# Side-chain replacements in an antibody Fv against a NifB/NifX family protein

The site on this NifB/NifX family molybdenum-iron cluster-binding protein, from Sporomusaceae, poses a mixed chemical problem. A binder must cover nonpolar side chains while accommodating nearby charges and the polar backbone of a strand. The structures and effects described here are computed predictions, plausible but untested by experiment.

Target sequence: MGQRVAVASSDGEQIDLHFGQAYQFYIYDLDDSGYSLVEVRKAAGLLTHNADEIARKTAVLQDCDALFAAKIGLGAIKQLAGQKIRIFETPFAMKAVLSKVVEKNILGGKG

Starting Fv: VH: EVQLVESGGGLVQPGGSLRLSCAASGFTISNSFIHWVRQAPGKGLEWVASIDTFFDLTSYADSVKGRFTISADTSKNTAYLQMNSLRAEDTAVYYCARAGVPPGNIIREGNKPYWGQGTLVTVSS VL: DIQMTQSPSSLSASVGDRVTITCRASQSIYNDLAWYQQKPGSAPSLLIYSTSTLRSGVPSRFSGSRSGTDFTLTISSLQPEDFATYYCQQEFNYPRWTFGQGTKVEIK

Predicted complex (target, then binder):
């Protein structure tokens, strides 16, 4: 029913971090009525130079249904798609993006 | 084949308005990033505005914010740039371009941005 | 905004010469840089994306490289059809594209 999403953001207002350089993720729970912050999940020191490093960084998001970042490299895309995490490159205000996700039911039901 | 065709350019007085069109063929604009980029005579390229038609979100260069509005009409497969309060420094060839696709799980994988041929806007008394 | 400082602004070269054009980003943009060629009266045409990947159909005499925040476009043996203006463009801060000022390549 609800979904959990990760947002790569430096300030909780803009989706401004590239996944490979993201040192934190804002974690939100979404439902039909809106979204609410769960935590700011730290990822400092997690690198993406090779497949093992990418796997370790993406494991931070294993409970998430989607990732929103300003940009995402191909290695990370492949790893996250294998974890069934939907990927959005959305370099916009976090509120604007998440409001559209809820309004348009972008993530839908489980399927 | 993918094409973008700009139209609507012309001569306009300072303070005037003009609407540019960017007609797409060979793809649908409903899940696209569409951009306007301008080039003043003898000058370099300057990004003007973008629309993410999937999220219906827009961005503007500071030089045009409040004066220009980018939009898209998916039923006509056309993007628009509404230019108000035009100034002499807005004189340029205006290009529209498609750069990548913002899908849920697909990242742009080296697809060439498609550029239109440009339309000239001259702002002069 | 990410500033792209391109040099030189113009150069003159002979057919067969090796030509290098540089572009410096004001911050790290990783490999997210494209090179465009523009001929008079035409729209820009993509040559290289992701620093060093040639677009299909681009001759192998074109190459791109990076050292930190410095990016280089190289034409190994200049041909008559290569007279144009070249622009770098950062691909990192989408959708807020920024371009280098351009380098005009002229025949000597």
């Amino acid at each position: 029913m609800g979904q959990r999403v990760a947002v790569a953001s430096s300030d909780g207002e803009q989706i401004d971090l590239h996944f490979g350089q993201a040192y934190q993720f804002y974690i939100y729970d979404l439902d039909d009525s809106g979204y609410s912050l769960v935590e700011v999940r730290k990822a400092a020191g997690l690198l993406t130079h090779n497949a093992d490093e990418i796997a370790r960084k993406t494991a931070v998001l294993q409970d998430c249904d989607a990732l929103f970042a300003a940009k995402i490299g191909l290695g990370a895309i492949k790893q996250l798609a294998g974890q069934k995490i939907r990927i959005f490159e959305t370099p916009f205000a976090m509120k604007a993006v998440l409001s559209k996700v809820v309004e348009k039911n972008i993530l839908g039901g489980k399927g | 084949e993918v094409q973008l065709v700009e139209s609507g350019g012309g001569l306009v007085q300072p303070g005037g308005s003009l609407r540019l069109s960017c007609a797409a063929s060979g793809f649908t604009i409903s899940n696209s990033f569409i951009h306007w980029v301008r080039q003043a005579p003898g000058k370099g390229l300057e990004w003007v505005a973008s629309i993410d038609t999937f999220f219906d979100l827009t961005s503007y260069a500071d030089s045009v914010k409040g004066r220009f509005t980018i939009s898209a009409d998916t039923s006509k497969n056309t993007a628009y740039l509404q230019m108000n309060s035009l100034r002499a420094e807005d004189t340029a060839v205006y290009y529209c371009a498609r750069a990548g696709v913002p899908p849920g799980n697909i990242i742009r994988e080296g697809n060439k941005p498609y550029w239109g041929q440009g339309t000239l806007v001259t702002v002069s008394s | 905004d990410i500033q792209m400082t391109q040099s030189p602004s113009s150069l003159s070269a002979s057919v067969g010469d090796r030509v290098t054009i540089t572009c410096r980003a004001s911050q790290s943009i990783y490999n997210d840089l494209a090179w465009y060629q523009q001929k008079p009266g035409s729209a820009p045409s993509l040559l290289i994306y992701s620093t060093s990947t040639l677009r299909s159909g681009v001759p192998s005499r074109f190459s791109g490289s990076r050292s930190g925040t410095d990016f280089t476009l190289t034409i190994s043996s200049l041909q008559p059809e290569d007279f144009a203006t070249y622009y770098c463009q950062q691909e990192f801060n989408y959708p807020r594209w920024t371009f280098g000022q351009g380098t005009k390549v002229e025949i000597k």

Numbering is sequential along each chain. Binder residues are marked HC (heavy chain) or LC (light chain), and unmarked residues belong to the target.

## Step 1: HC Pro102 to Val, HC Gly104 to Asp, LC Tyr94 to Leu

HC Pro102 has no persistent contact, HC Gly104 shares a backbone hydrogen bond with Ile87, and LC Tyr94 grazes Pro91. Predicted binding by the variant surpasses that of the starting design, and all three replacements are kept.

HC Asp104 forms a salt bridge with Arg86, LC Leu94 packs against Pro91, and HC Val102 stays free. LC Asp32 also pairs with Lys71, and LC Phe92 gains a backbone hydrogen bond to His18. Charge pairing and closer packing probably both contribute.

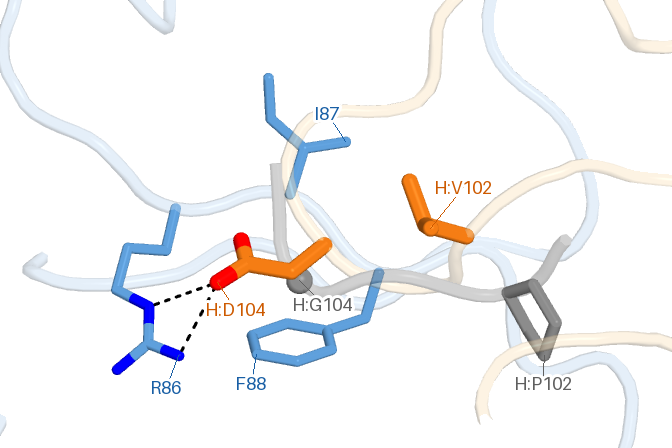
HC Gly104 to Asp and HC Pro102 to Val beside Arg86, Ile87 and Phe88, with old side chains gray, new ones orange and target residues blue. Here and below, any dashes link polar atoms that lie close in one sampled model; the description keeps to bonds found in a majority of the models.

## Step 2: HC Leu57 to Phe, HC Pro103 to Asp, HC Asn105 to Leu, HC Asn111 to Gly

HC Leu57 rests on Phe92, Ala96 and Val97. HC Pro103 and HC Asn105 skim the strand around Ile87, while HC Asn111 lacks a stable contact. The resulting binder is modelled as looser than the best design so far.

HC Phe57 additionally reaches Lys100, but HC Asp103 and HC Leu105 remain marginal, and LC Phe92 loses its bond to His18. The contacts identify no single cause.

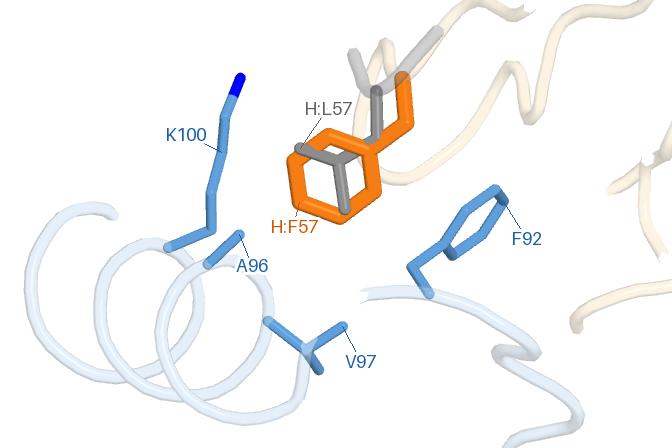
HC Leu57 to Phe with Phe92, Ala96, Val97 and Lys100.

## Step 3: HC Phe33 to Ser, HC Phe55 to Tyr, HC Ile106 to Lys

HC Phe33 covers Pro91 and Phe92, HC Phe55 lies among Phe88, Thr90, Val97, Lys100, Val101 and Ile106, and HC Ile106 meets Glu89. Against the best design so far, the computed outcome is negative for binding.

HC Ser33 makes no lasting contact, HC Tyr55 packs only against Thr90, Phe92 and Val97, and HC Lys106 merely brushes Ile77. Lost nonpolar burial probably outweighs new hydrogen bonds to Ile87.

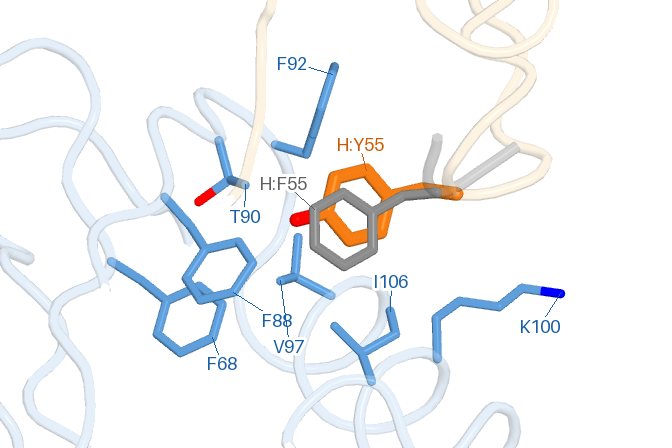
HC Phe55 to Tyr with Phe88, Thr90, Phe92, Val97 and neighboring residues.

## Step 4: HC Phe55 to Tyr, HC Leu57 to Phe, HC Ile106 to Leu

HC Phe55 and HC Leu57 share the surface around helical Val97, and HC Ile106 lies against Glu89. Predicted affinity after these replacements is sharply reduced.

No reliable pose emerges. Enlarging two neighboring side chains may crowd the helix, although this cannot be checked.

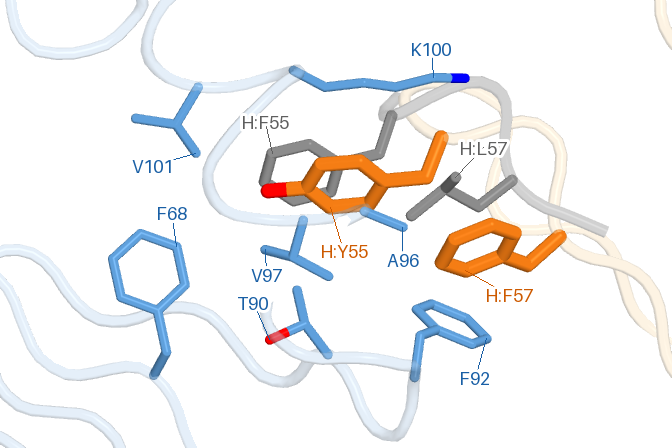
HC Phe55 to Tyr and HC Leu57 to Phe with Phe92, Val97, Lys100 and Val101.

## Step 5: HC Val102 to Pro, LC Phe92 to Tyr

HC Val102 has no regular partner, whereas LC Phe92 packs against His18 and bonds to it through the backbone. Predicted binding stays put, and neither replacement is adopted.

HC Pro102 is likewise free, and LC Tyr92 only grazes Asp16. Unless the effects cancel, valine probably contributes little to the gain in step 1.

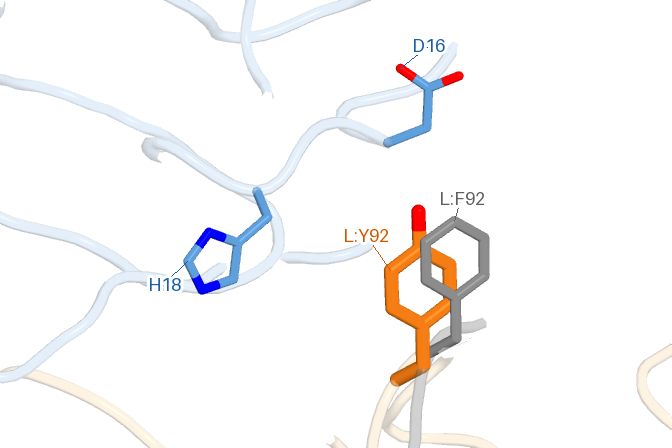
LC Phe92 to Tyr with Asp16 and His18.

## Step 6: HC Phe55 to Tyr, HC Asp104 to Arg, LC Asp32 to Asn

HC Phe55 occupies the patch between Phe88 and Val101. HC Asp104 pairs with Arg86, and LC Asp32 with Lys71 and His18. Benchmarked against the best design so far, the variant ranks lower for predicted binding.

HC Arg104 puts positive charge beside Arg86, where repulsion is likely. LC Asn32 keeps the His18 hydrogen bond but not the salt bridge, and HC Tyr55 loses Phe88 and Lys100.

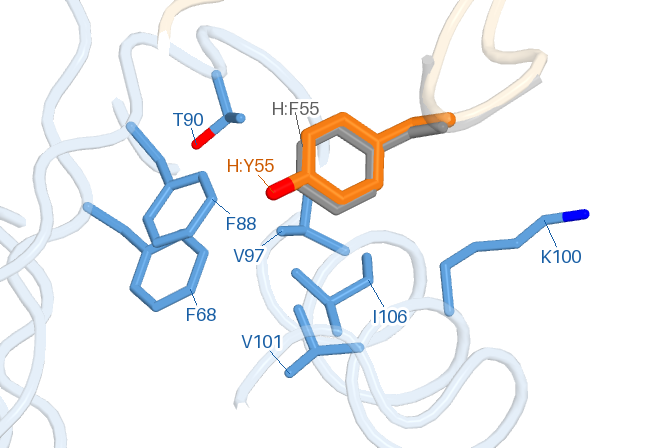
HC Phe55 to Tyr with Phe88, Thr90, Val97, Val101 and Ile106.

## Step 7: HC Leu57 to Gly, HC Pro103 to Lys, HC Asn111 to Ser, LC Asp32 to Thr

HC Leu57 covers Phe92, Ala96 and Val97, HC Pro103 skims Ile87 and Phe88, HC Asn111 is free, and LC Asp32 engages His18 and Lys71. Computed binding by this variant exceeds that of the best design so far, and all four replacements carry forward.

HC Lys103 hydrogen bonds to the Glu89 backbone, while HC Phe33, HC Asp52 and HC Phe55 gain contacts with Thr90 or Phe68. HC Gly57 and LC Thr32 retain only faint contacts. Lysine can donate hydrogen bonds, unlike proline, which may offset those losses.

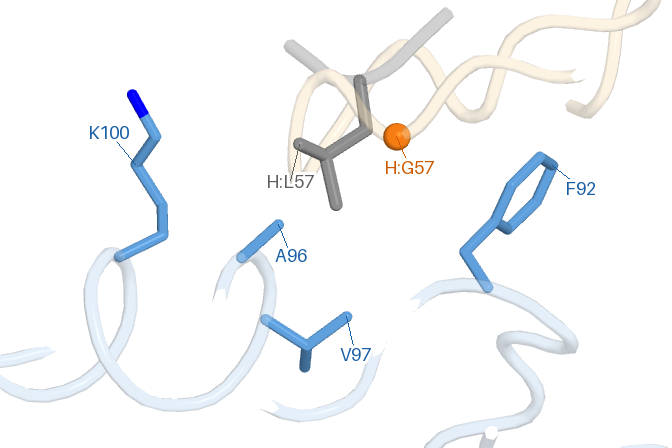
HC Leu57 to Gly with Phe92, Ala96, Val97 and Lys100.

## Step 8: HC Thr58 to Phe, LC Pro95 to Met

HC Thr58 brushes Phe92, and LC Pro95 sits against Pro91 and Phe92. The variant is predicted to be a much looser binder than the best design so far.

Its placement on the target is uncertain. Removing the rigid proline may unsettle the third LC binding loop, but the added aromatic bulk could also be responsible.

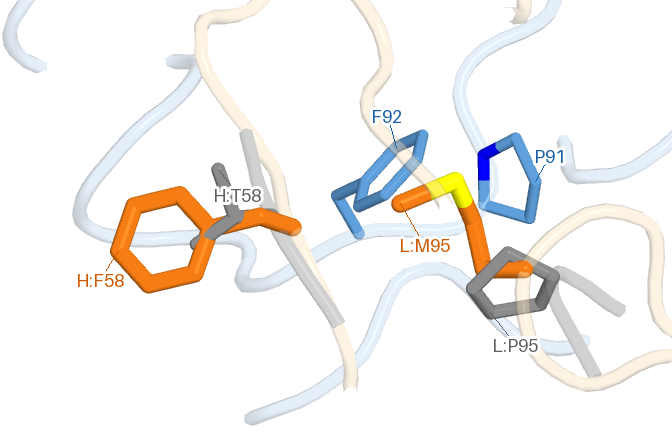
LC Pro95 to Met and HC Thr58 to Phe, overlaid on the earlier pose, with Pro91 and Phe92.

## Step 9: HC Asp52 to Arg, HC Val101 to Asp, LC Pro95 to Trp

HC Asp52 bonds to Thr90 and contacts Phe92, HC Val101 grazes Glu89, and LC Pro95 meets Pro91 and Phe92. The computed outcome is strongly negative for binding.

No dependable pose is found. Crowding around Phe92 and a new acid near Glu89 are both possible causes.

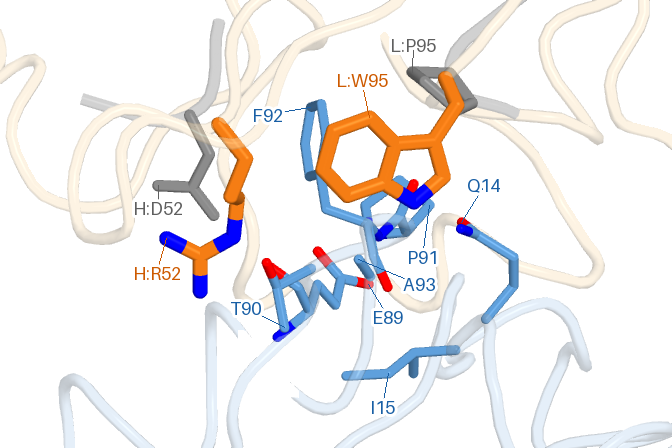
HC Asp52 to Arg and LC Pro95 to Trp, overlaid on the earlier pose, with Glu89, Thr90, Pro91 and Phe92.

## Step 10: HC Lys103 to His, LC Glu91 to Asp

HC Lys103 bonds to the Glu89 backbone, and LC Glu91 lightly touches His18. Predicted affinity is essentially unchanged, so the best design so far stands.

HC His103 preserves the hydrogen bond and packs against Phe88, while LC Asp91 skims His18 and Lys71. Hydrogen bonding at HC position 103 may therefore matter more than a full positive charge.

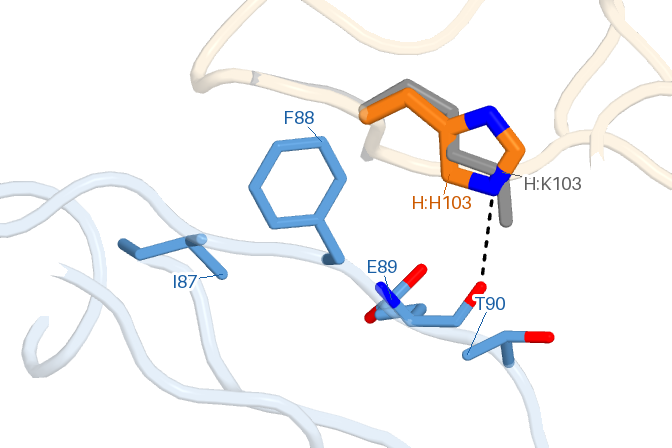
HC Lys103 to His with Ile87, Phe88, Glu89 and Thr90.

## Step 11: HC Gly57 to Leu, LC Phe92 to Tyr

HC Gly57 scarcely reaches Phe92, and LC Phe92 has a backbone hydrogen bond to His18. Modelled binding goes up, and both replacements are retained.

HC Leu57 covers Phe92, Ala96, Val97 and Lys100, and LC Tyr92 adds packing against His18. HC Phe55 gains a backbone bond to Lys100, although HC Asp56 loses its salt bridge there. Restored nonpolar coverage is a likely contributor, suggesting that step 7 improves despite its glycine.

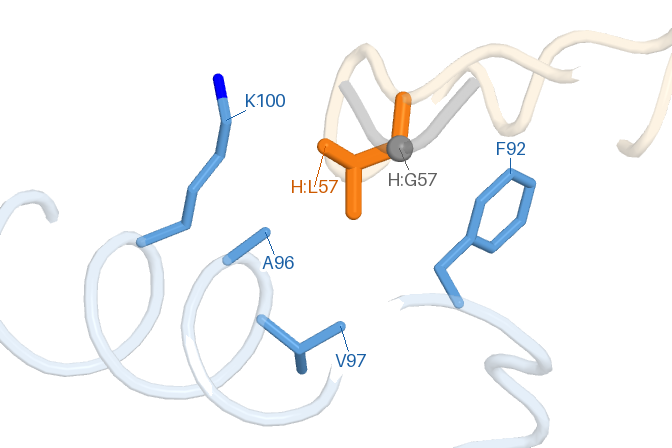
HC Gly57 to Leu with Phe92, Ala96, Val97 and Lys100.

## Step 12: HC Phe55 to Tyr, HC Asp104 to Ser, HC Asn105 to Asp, LC Tyr30 to Asp

HC Phe55 spans Phe88 and the helix, and LC Tyr30 rests on Gln21. HC Asp104 pairs with Arg86 and the Ile87 backbone, while HC Asn105 bonds to the Ile85 and Ile87 backbones. The variant ranks far below the best design so far for predicted binding.

HC Asp105 takes over the salt bridge and LC Asp30 bonds to Gln21, but the bonds to Ile85 and Ile87 disappear, and HC Tyr55 again loses Phe88. Charge pairing alone apparently cannot compensate.

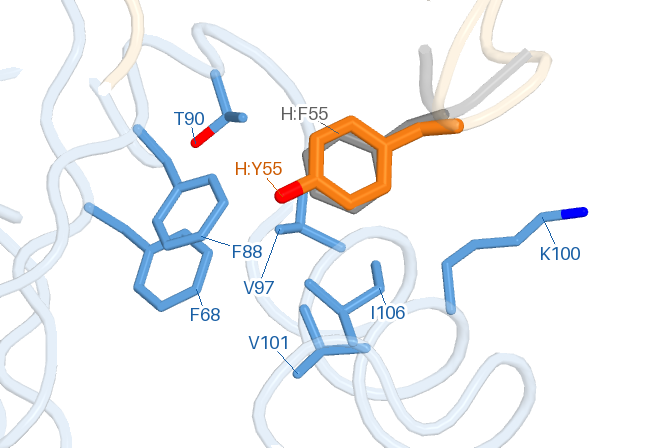
HC Phe55 to Tyr with Phe88, Thr90, Val97, Lys100 and Val101.

## Step 13: HC Ser59 to Thr, HC Lys103 to Trp, LC Glu91 to Ser, LC Pro95 to Met

HC Ser59 grazes Phe92, HC Lys103 engages Phe88, Glu89 and Thr90, LC Glu91 now pairs with Lys71, and LC Pro95 contacts Pro91 and Phe92. Predicted binding trails far behind that of the best design so far.

The complex has no well-defined pose. A salt bridge, a strand contact and loop rigidity may all suffer together.

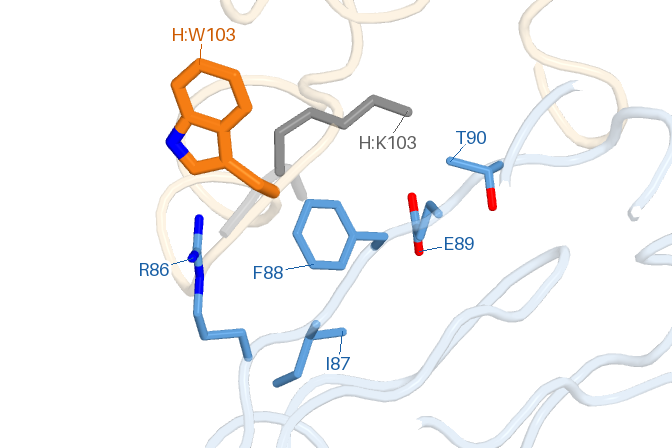
HC Lys103 to Trp with Ile87, Phe88, Glu89 and Thr90.

## Step 14: HC Phe33 to Tyr, HC Thr58 to Leu, HC Lys103 to Glu

HC Phe33 lies on Pro91, HC Thr58 skims Phe92, and HC Lys103 bonds to Thr90 and the Glu89 backbone. The resulting binder is expected to be much looser than the best design so far.

HC Tyr33 gains a bond to the Glu89 backbone and HC Leu58 stays peripheral, but HC Glu103 only brushes Ile87. A carboxylate cannot donate lysine's hydrogen bonds and may be repelled by Glu89.

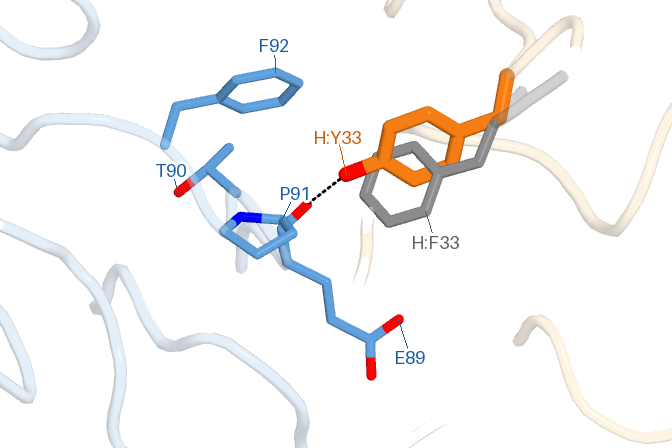
HC Phe33 to Tyr with Glu89, Thr90, Pro91 and Phe92.

## Step 15: HC Phe55 to Met, HC Asn105 to Tyr, LC Leu94 to Gln

HC Phe55 covers its nonpolar patch, HC Asn105 bonds along the strand, and LC Leu94 packs against Pro91. The computed effect on binding is strongly negative.

HC Met55 reaches only Thr90 and Ile106, HC Tyr105 trades hydrogen bonds for contact with Phe88, and LC Gln94 hardly meets Pro91. HC Lys103 also loses its Glu89 bond. These losses probably add up.

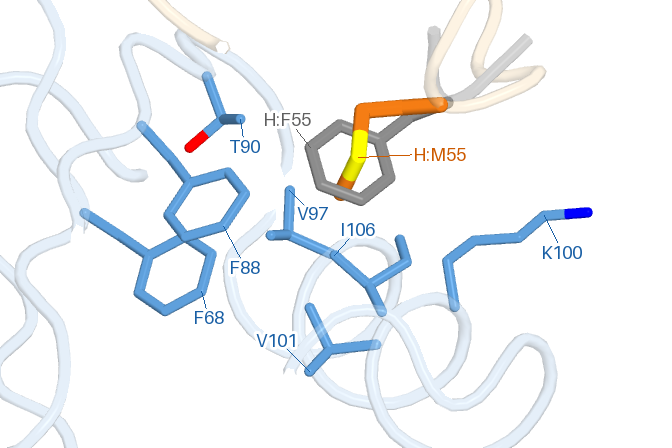
HC Phe55 to Met with Phe88, Thr90, Val97, Val101 and Ile106.

## Step 16: LC Glu91 to Leu, LC Pro95 to Asn

LC Glu91 forms a salt bridge with Lys71, and LC Pro95 rests on Pro91 and Phe92. Predicted affinity after these replacements is reduced.

LC Leu91 only grazes Lys71, while LC Asn95 keeps Phe92 and bonds to the Pro91 backbone. That bond probably does not repay the lost charge pair and proline ring.

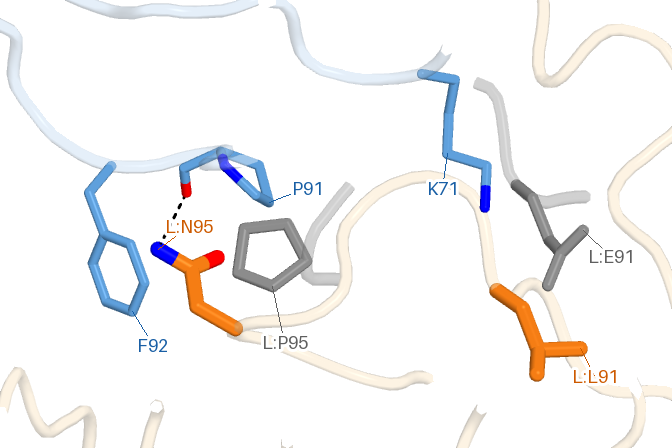
LC Pro95 to Asn and LC Glu91 to Leu with Lys71, Pro91 and Phe92.

## Final design and requirements of the site

The design from step 11 is the best overall, with a confidently modelled interface and far better predicted binding than the start. It carries HC Val102, HC Lys103, HC Asp104, HC Ser111, LC Thr32, LC Tyr92 and LC Leu94.

Final Fv: VH: EVQLVESGGGLVQPGGSLRLSCAASGFTISNSFIHWVRQAPGKGLEWVASIDTFFDLTSYADSVKGRFTISADTSKNTAYLQMNSLRAEDTAVYYCARAGVVKDNIIREGSKPYWGQGTLVTVSS VL: DIQMTQSPSSLSASVGDRVTITCRASQSIYNTLAWYQQKPGSAPSLLIYSTSTLRSGVPSRFSGSRSGTDFTLTISSLQPEDFATYYCQQEYNLPRWTFGQGTKVEIK

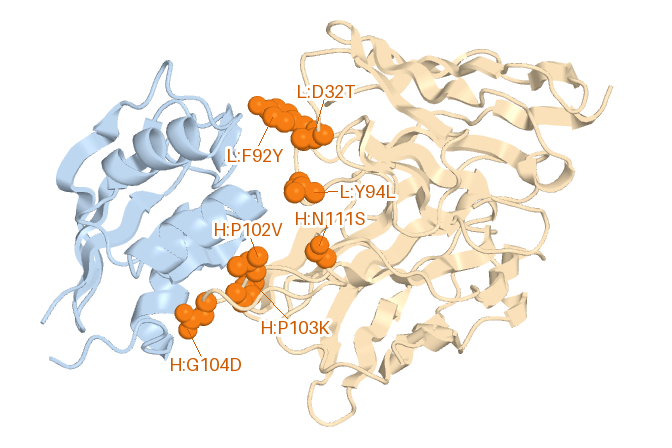
The whole final complex, with the target pale blue, the binder pale orange and side chains differing from the start as orange spheres.

Because replacements are tested in groups, individual preferences remain inferences. The predictions favor HC Phe55 and HC Leu57 over the nonpolar surface spanning Phe88, Phe92, Val97 and Val101, with HC Phe33, LC Leu94 and LC Pro95 around Pro91. Along the strand from Arg86 to Glu89, where HC Val102 ultimately makes backbone bonds, they favor a donor such as lysine or histidine at HC position 103, followed by HC Asp104 and HC Asn105. LC Glu91 complements Lys71, and an aromatic ring at LC position 92 suits His18.

The predictions disfavor tyrosine or methionine at HC position 55, acids at HC position 103, positive charge facing Arg86, and any tested replacement of HC Asn105 or LC Pro95.